User: The target is the PCP degradation transcriptional activation protein from Pseudomonadota.

Target sequence: MKDLNLLYIFEALWRDHSTSIAAQNLGVTQSAVSSSLKRLRQTYGDRLFMLVGRRMEPTPFCVQVAPRLLESLTLIRAVESQMIEFDPGLCRKTFTLRMLDVGEVVCLPPILKKLASVAPFARINTVGGGMDETLNGLATGRIDLALGFMPTLQTDIHRLPVFSQHFVFAMRRDHPLAGEPLSLENYVACDHLLVEAGRTGNQAVERALIDAGGKDCIKMRVPHHLSGPHLLLDSDMIWTLPCALGRSLARFFPLDIQPLPLPIPAFEIDLYWHDRFHRDPQNKWLREMVSRVLKSQQSVWQ

Starting minibinder: GDDDANTRGLRDFIAELRRLLAQNPRTAASAVLAYQVFNADPGETGDADDELDRVIDEVIDGYFAWVRRRAQ

Modelled complex:
């Protein structure tokens, strides 16, 4: 039969043995229940329920078919209610997050701490890669979430802003100028370390330094952030970097972190997933957990 | 090339940066910074990356020109 709503009427009659009680429980009229029973009778070529005394009793044919009809309705309800639920406490999956080294230093530790407490048997990996590898990985499920800035207007990718960042600068704690805020003039007069992880934000720092009269103040350029604190500790160089990275490094290296006297704007970092997984309970749980953790870090970085 | 999804996505980003620079230089600069700090990978790139480099330079130059104008 093509009208699956009749199955709810069948179930109510099977349970209640009365058209009036079934109607009351379904929130419909008794005439609607009677009409639906008439349609059920036409469909099956059987009376299905007959009044015997004060009760609607099932026919032998009805008793024979009822288990399958009711089981079918149970399966339909399971789909509609999404009764297949994700239990993070039992999960043994390896979750893969795309992020680069700044993200691994800043974002991964609090994510790992939360994961260990709520999903103790799950694992987490990170991967890098460019936009092509990331989009492909999200679509195929090889990457569960991507953290960063993937500003495509593709309709199959969901985006959620999770935190904002601004720039600061770092120096060794016993730097001659440490302990007091630097004027723009003193900041520009220092030797600067630039970290060029690909095509990084160093262009903005360089342009701002040139505009402020510091044309030849860049002493060293390196491609990776890992060397940064080591180079600062053995020199009088300063390093302009995102606030969360600076605060993270200062927990472990004796660095002085100072407000940036340059007009470099704040920026936001996003979380991404593919529409193919948008209604997947496992992905939904993961992205909500990651998002909540990272949003809570905004206040910690203050 | 023009046929892969990554090249199309990169062209859309470049167009968005140019649009933002014309309307809101601060927002354009913020988008460049977010891309560079958390998303840029020194890995494999095609001809579209050369255009991205040029647009990034345009955005940064345009932003600081806008900042200087407001300081006058």
């Amino acid at each position: 039969m093509k009208d699956l709503n009749l199955l709810y009427i069948f179930e109510a009659l099977w349970r209640d043995h009365s058209t009036s009680i079934a109607a009351q429980n379904l929130g419909v009229t008794q005439s609607a229940v009677s009409s639906s029973l008439k349609r059920l009778r036409q469909t099956y070529g059987d009376r299905l329920f007959m009044l015997v005394g004060r009760r609607m009793e099932p026919t032998p044919f009805c008793v024979q078919v009822a288990p399958r009809l009711l089981e079918s309705l149970t399966l339909i309800r399971a789909v509609e209610s999404q009764m297949i639920e994700f239990d993070p406490g039992l999960c043994r999956k390896t979750f893969t997050l795309r992020m680069l080294d700044v993200g691994e230093v800043v974002c991964l530790p609090p994510i790992l701490k939360k994961l260990a407490s709520v999903a103790p048997f799950a694992r987490i990996n990170t991967v890098g890669g460019g936009m092509d590898e990331t989009l492909n990985g999200l679509a195929t499920g090889r990457i569960d979430l991507a953290l960063g800035f993937m500003p495509t207007l593709q309709t199959d990718i969901h985006r959620l802003p999770v935190f904002s960042q601004h720039f600061v600068f770092a120096m060794r704690r016993d730097h001659p100028l440490a302990g007091e805020p630097l004027s723009l003039e003193n900041y520009v007069a220092c030797d600067h370390l630039l970290v060029e992880a690909g095509r990084t934000g160093n262009q903005a720092v360089e342009r701002a330094l040139i505009d402020a009269g510091g044309k030849d103040c860049i002493k060293m350029r390196v491609p990776h952030h890992l060397s940064g604190p080591h180079l600062l500790l053995d020199s009088d160089m300063i390093w302009t970097l995102p606030c969360a990275l600076g605060r993270s490094l200062a927990r472990f290296f004796p660095l002085d972190i100072q407000p940036l006297p340059l007009p470099i704007p704040a920026f936001e970092i996003d979380l991404y997933w593919h529409d193919r997984f948008h209604r997947d309970p496992q992905n939904k749980w993961l992205r909500e957990m990651v998002s909540r953790v990272l949003k809570s870090q905004q206040s910690v970085w203050q | 090339g023009d046929d892969d999804a990554n090249t199309r996505g990169l062209r859309d980003f470049i167009a968005e940066l140019r649009r933002l620079l014309a309307q809101n230089p601060r927002t354009a600069a913020s988008a460049v910074l977010a891309y560079q700090v958390f998303n840029a990978d020194p890995g494999e790139t095609g001809d579209a990356d050369d255009e991205l480099d040029r647009v990034i330079d345009e955005v940064i130059d345009g932003y600081f020109a806008w900042v200087r104008r407001r300081a006058q």

All structures and binding effects discussed here are predicted rather than measured.

In the first trial, what does S30V in the binder's second helix do?

Advisor: It ranks worse. S30 hydrogen-bonds to the backbone of target A266 and rests against F267. Valine meets target P265 and F267 but has no hydroxyl to make that bond, and binder N6, R26 and D41 also lose contacts. Any of these losses could contribute. The start remains the running best.

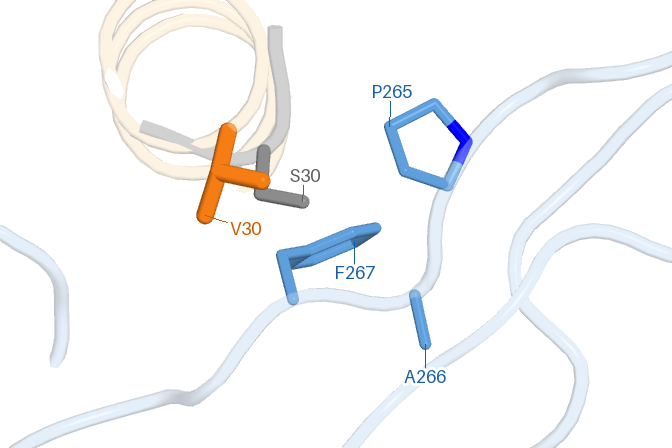
S30V is shown with the old side chain in gray, the new one in orange, and target P265, A266 and F267 in blue. These views use one predicted model apiece and draw its polar contacts as dashes; the text counts only contacts that most of the models share.

User: What about Y35V, further along that helix?

Advisor: This swap ranks lower, so Y35 stays. The tyrosine only grazes target M131 and F149, while valine settles against F149. However, binder Q36 loses its hydrogen bonds to target G201 and Q203, and binder R26 leaves target P265. The large ring may help position the helix despite making little direct contact.

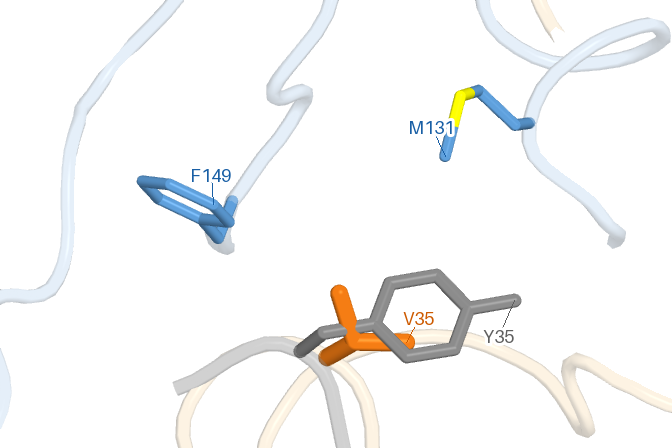
Y35V is shown beside target M131 and F149.

User: How does F13L fare in the first helix?

Advisor: It ranks better and becomes the running best. Leucine keeps the phenylalanine's contacts with target F149 and P151 and adds M131. Nearby, binder D12 gains a hydrogen bond to target T152, and binder E16 meets target P151. A smaller, nonaromatic hydrophobic side chain seems to let the helix sit more snugly.

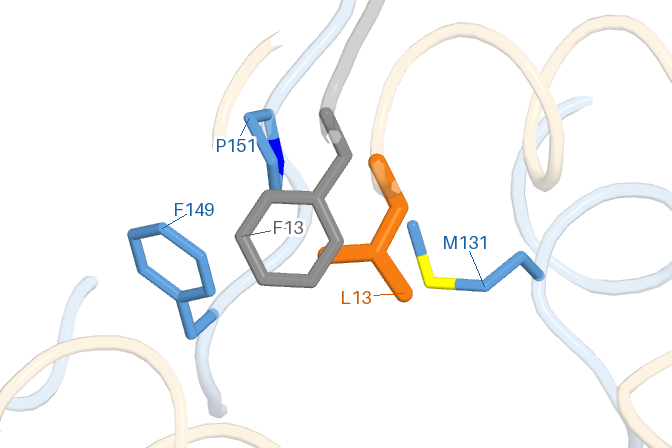
F13L is shown with target M131, F149 and P151.

User: And L13T at the same position?

Advisor: That is computed to be unfavorable, and L13 is kept. Threonine touches target P151 but no longer reaches M131 or F149. It is probably too short and polar for this greasy patch.

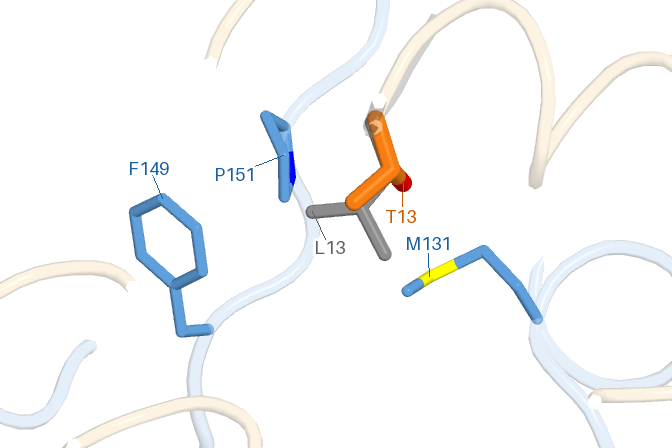
L13T appears alongside target M131, F149 and P151.

User: What happens with A31D in the second helix?

Advisor: The design ranks far worse, so the swap is dropped. Both residues lie against target F149, but aspartate brings a charge to a nonpolar ring, where shedding water is likely costly. Binder D12 also loses its hydrogen bonds to target T152 and L153, suggesting that the disturbance spreads to the first helix.

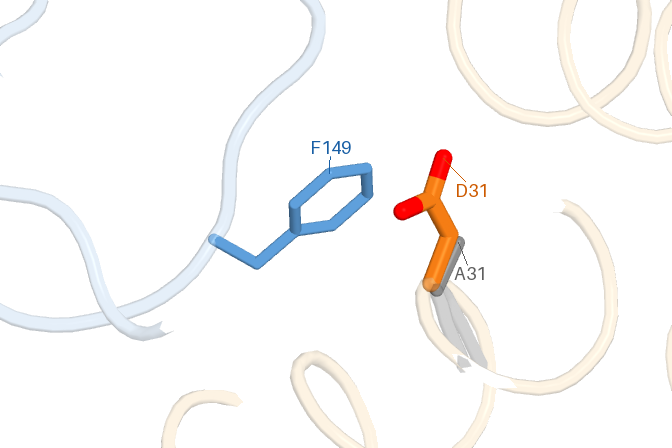
A31D is drawn next to target F149.

User: How does R8Y, in the first helix, compare?

Advisor: It ranks about the same and is not carried forward. R8 has a backbone hydrogen bond with target D132, whereas tyrosine only brushes that residue. The bond appears to count for little here.

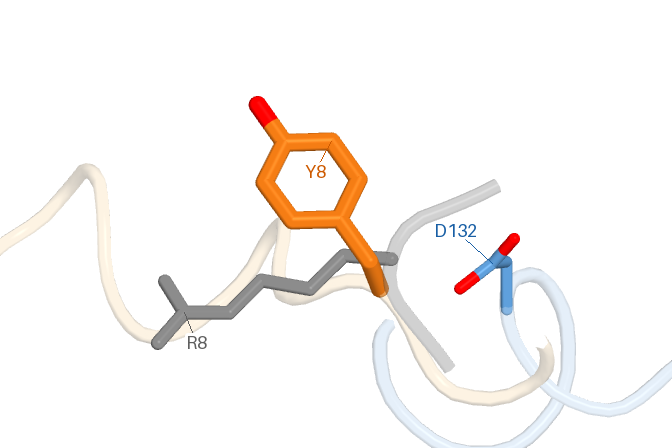
R8Y is shown with target D132.

User: What does L33V do in the second helix?

Advisor: The ranking is essentially unchanged, and L33 stays. Leucine touches target F167, I264, P265 and F267, while the shorter valine keeps only the phenylalanines. Those may be the contacts that matter, or a new hydrogen bond from binder D57 to target Q203 may offset the loss.

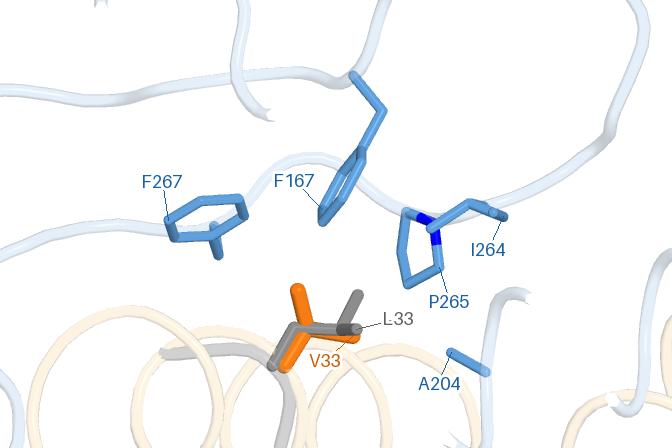
L33V is shown among target F167, A204, I264, P265 and F267.

User: Back at binder position 31, what about A31L?

Advisor: It ranks far lower, so A31 is retained. Leucine still contacts target F149, but binder G9 and D12 lose hydrogen bonds to target D132, T152 and L153, while new contacts form around target N202 and A204. Since both a charged and a hydrophobic replacement do badly, the likely shared problem is a lack of room.

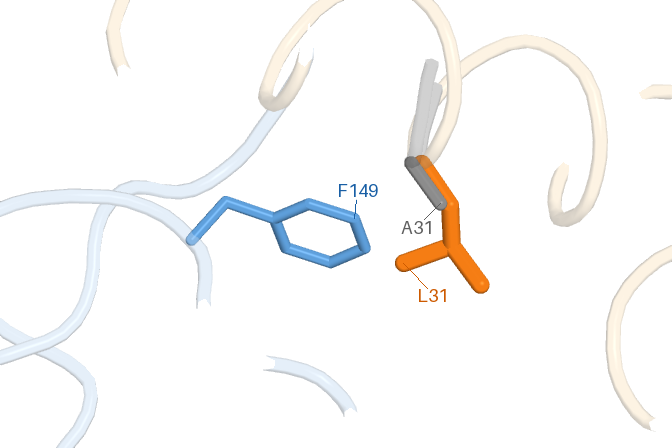
A31L appears beside target F149.

User: And T7N, near the binder's N terminus?

Advisor: It is computed to be neutral and is left out. Threonine and asparagine alike only skim target D132, so there seems to be little to gain or lose between these small polar residues.

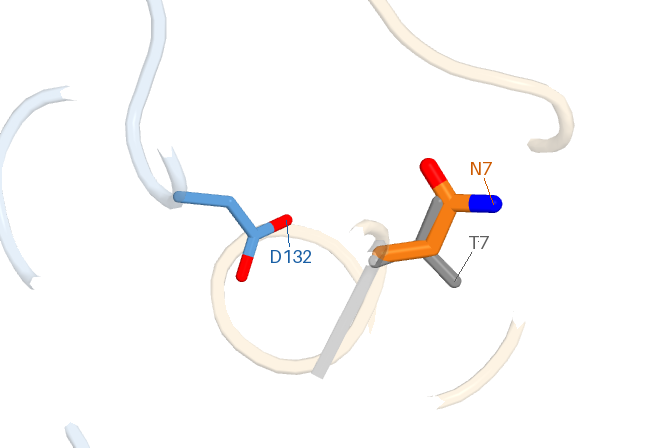
T7N is drawn with target D132.

User: How does N39T fare at the end of the second helix?

Advisor: It ranks higher and joins F13L in the running best. Threonine preserves the backbone-mediated hydrogen bonds with target R98 and F149, while its packing shifts from target G148 and F149 to M150. Elsewhere, binder R8, F38 and A40 gain contacts with target Q154, Q165 and R199 respectively, though binder Q36 loses its bonds to target T200. The compact, branched side chain may fit this partly polar spot better.

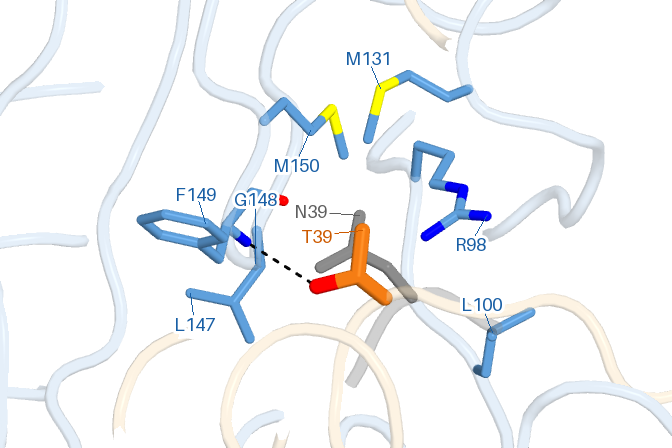
N39T is shown with target residues including R98, G148, F149 and M150.

User: What about D49A in the third helix?

Advisor: The swap is computed to be favorable and is carried forward. D49 has no lasting contact with the target, whereas A49 makes a backbone hydrogen bond with target R199. Binder E44 gains bonds to target M131 and R199, and binder L10 meets target M131, although binder D41, P42 and L52 lose contacts. A methyl group cannot hydrogen-bond, so the benefit is probably indirect: removing a charge from this acidic stretch may let the helix and adjoining loop resettle.

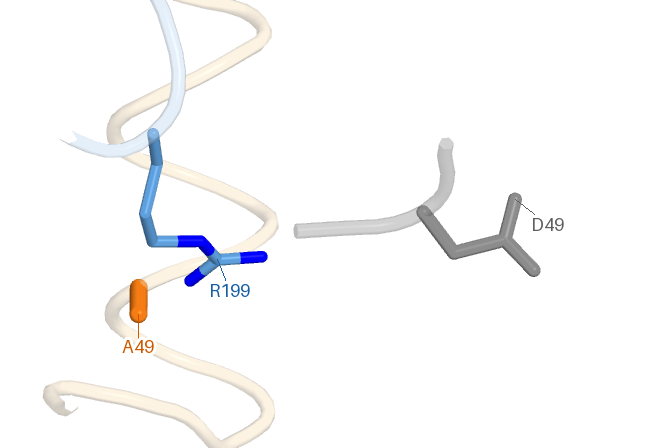
D49A is shown near target R199, with the old binder laid onto the new pose.

User: Returning to the second helix, what does S30A do?

Advisor: It ranks level with the running best, which keeps S30. Alanine stays against target F267 but gives up the hydrogen bond to the A266 backbone. That bond therefore looks dispensable, and the earlier valine more likely suffers from its branched bulk, although the two trials start from different designs.

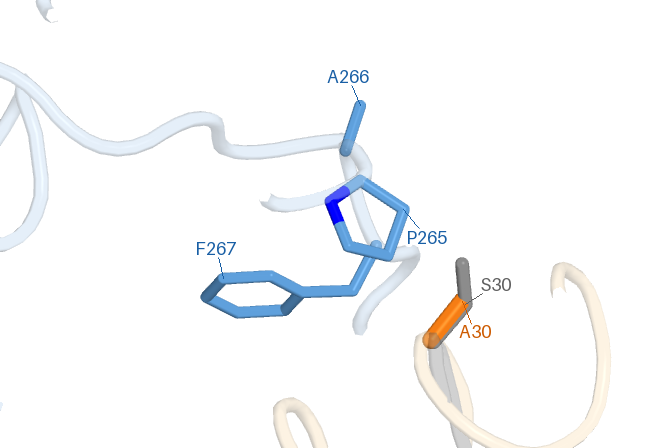
S30A appears with target P265, A266 and F267.

User: How about N6H in the first helix?

Advisor: It makes no real difference to the ranking, and N6 remains. Either side chain has only a glancing contact with target D132, consistent with a position at the rim of the interface.

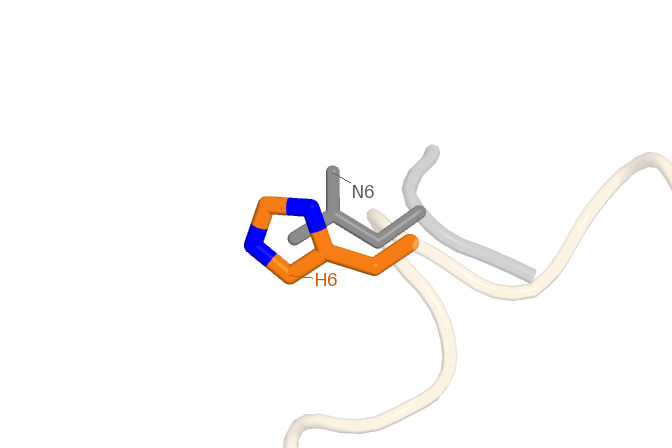
N6H is shown with no target residue close enough to be drawn.

User: And R8S, two residues along?

Advisor: This is computed to be neutral, so R8 stays. Serine keeps the backbone bond with target D132 and adds one through its hydroxyl, but it lacks the arginine's contact with target Q154. Binder L10 also loses its bond to target D132. Together with R8Y, this suggests a tolerant position.

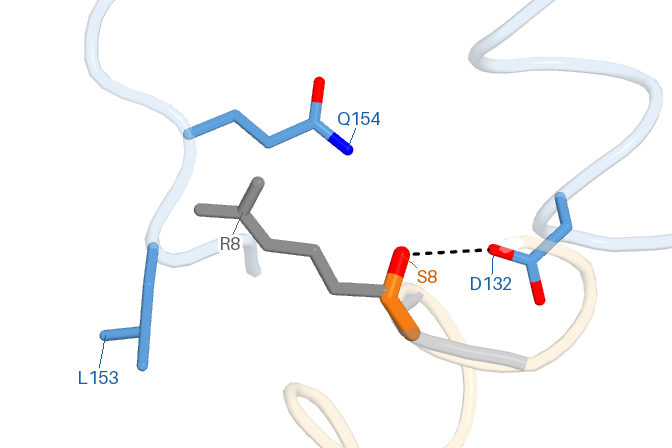
R8S is drawn beside target D132, L153 and Q154.

User: What comes of A29M in the second helix?

Advisor: It ranks about the same and is not adopted. Alanine hardly reaches target P265, while methionine lies against both P265 and A204, and binder L33 and Q36 add contacts too. The extra contacts do not explain the flat result.

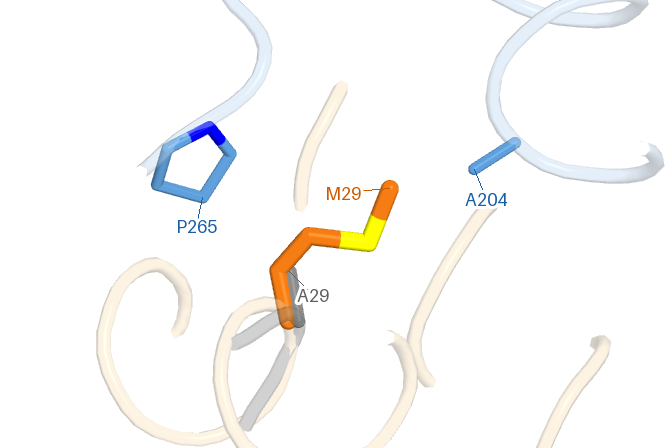
A29M is shown with target A204 and P265.

User: How does D57A compare, in the third helix?

Advisor: The ranking holds steady, and D57 is kept. Aspartate makes only faint contact with target Q203, and alanine has no consistent partner. Removing an acidic side chain from this helix evidently does not help everywhere.

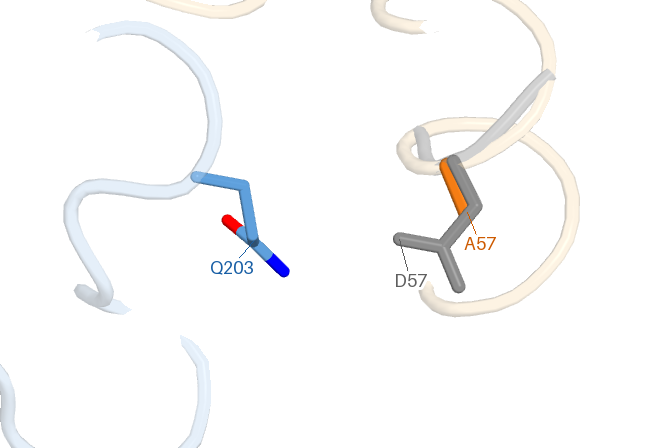
D57A appears near target Q203.

User: Which design is best overall?

Advisor: The one combining F13L, N39T and D49A. It ranks far better than the start, and its interface is predicted with confidence.

Final sequence: GDDDANTRGLRDLIAELRRLLAQNPRTAASAVLAYQVFTADPGETGDAADELDRVIDEVIDGYFAWVRRRAQ

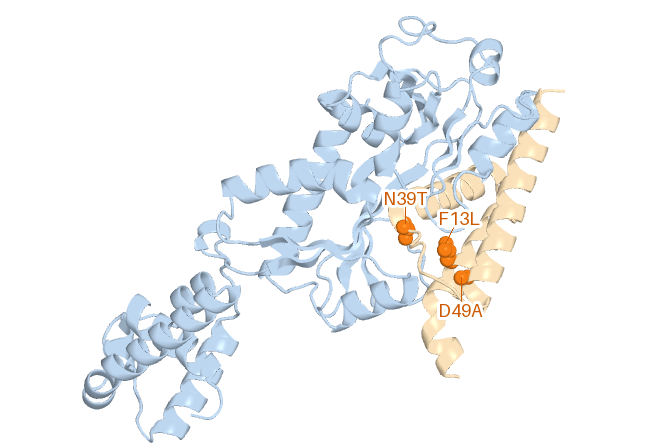
The whole final complex is shown with the target in pale blue, the binder in pale orange, and the side chains changed by F13L, N39T and D49A as orange spheres.

User: What does this target want from a binder?

Advisor: The predictions favor a closely fitted hydrophobic center with polar contacts around it. The binder's second helix supplies much of that center: A31 and A34 face target F149, L33 and V37 meet target F167 and F267, and F38 sits among target V102, V106, F163 and I269. In the first helix, leucine at 13 is preferred to phenylalanine or threonine for spanning target M131, F149 and P151. Threonine is favored over asparagine at binder position 39, and alanine over aspartate at 49.

Around the center, binder D12 hydrogen-bonds to target T152, and binder I60 and F64 lean on target A204 and R207. Salt bridges join binder D50 and D53 to target R199, binder D61 to target R207, and binder R68 to target D211. These roles, like those of binder A34, V37 and F38, rest on the modelled structure alone, since no trial varies them.

Above all, the predictions argue against bulk or charge at binder position 31, and also against valine at 30 or 35 and a short polar residue at 13. The swaps tried at binder positions 6, 7, 8, 29, 33 and 57 are tolerated but bring no predicted gain.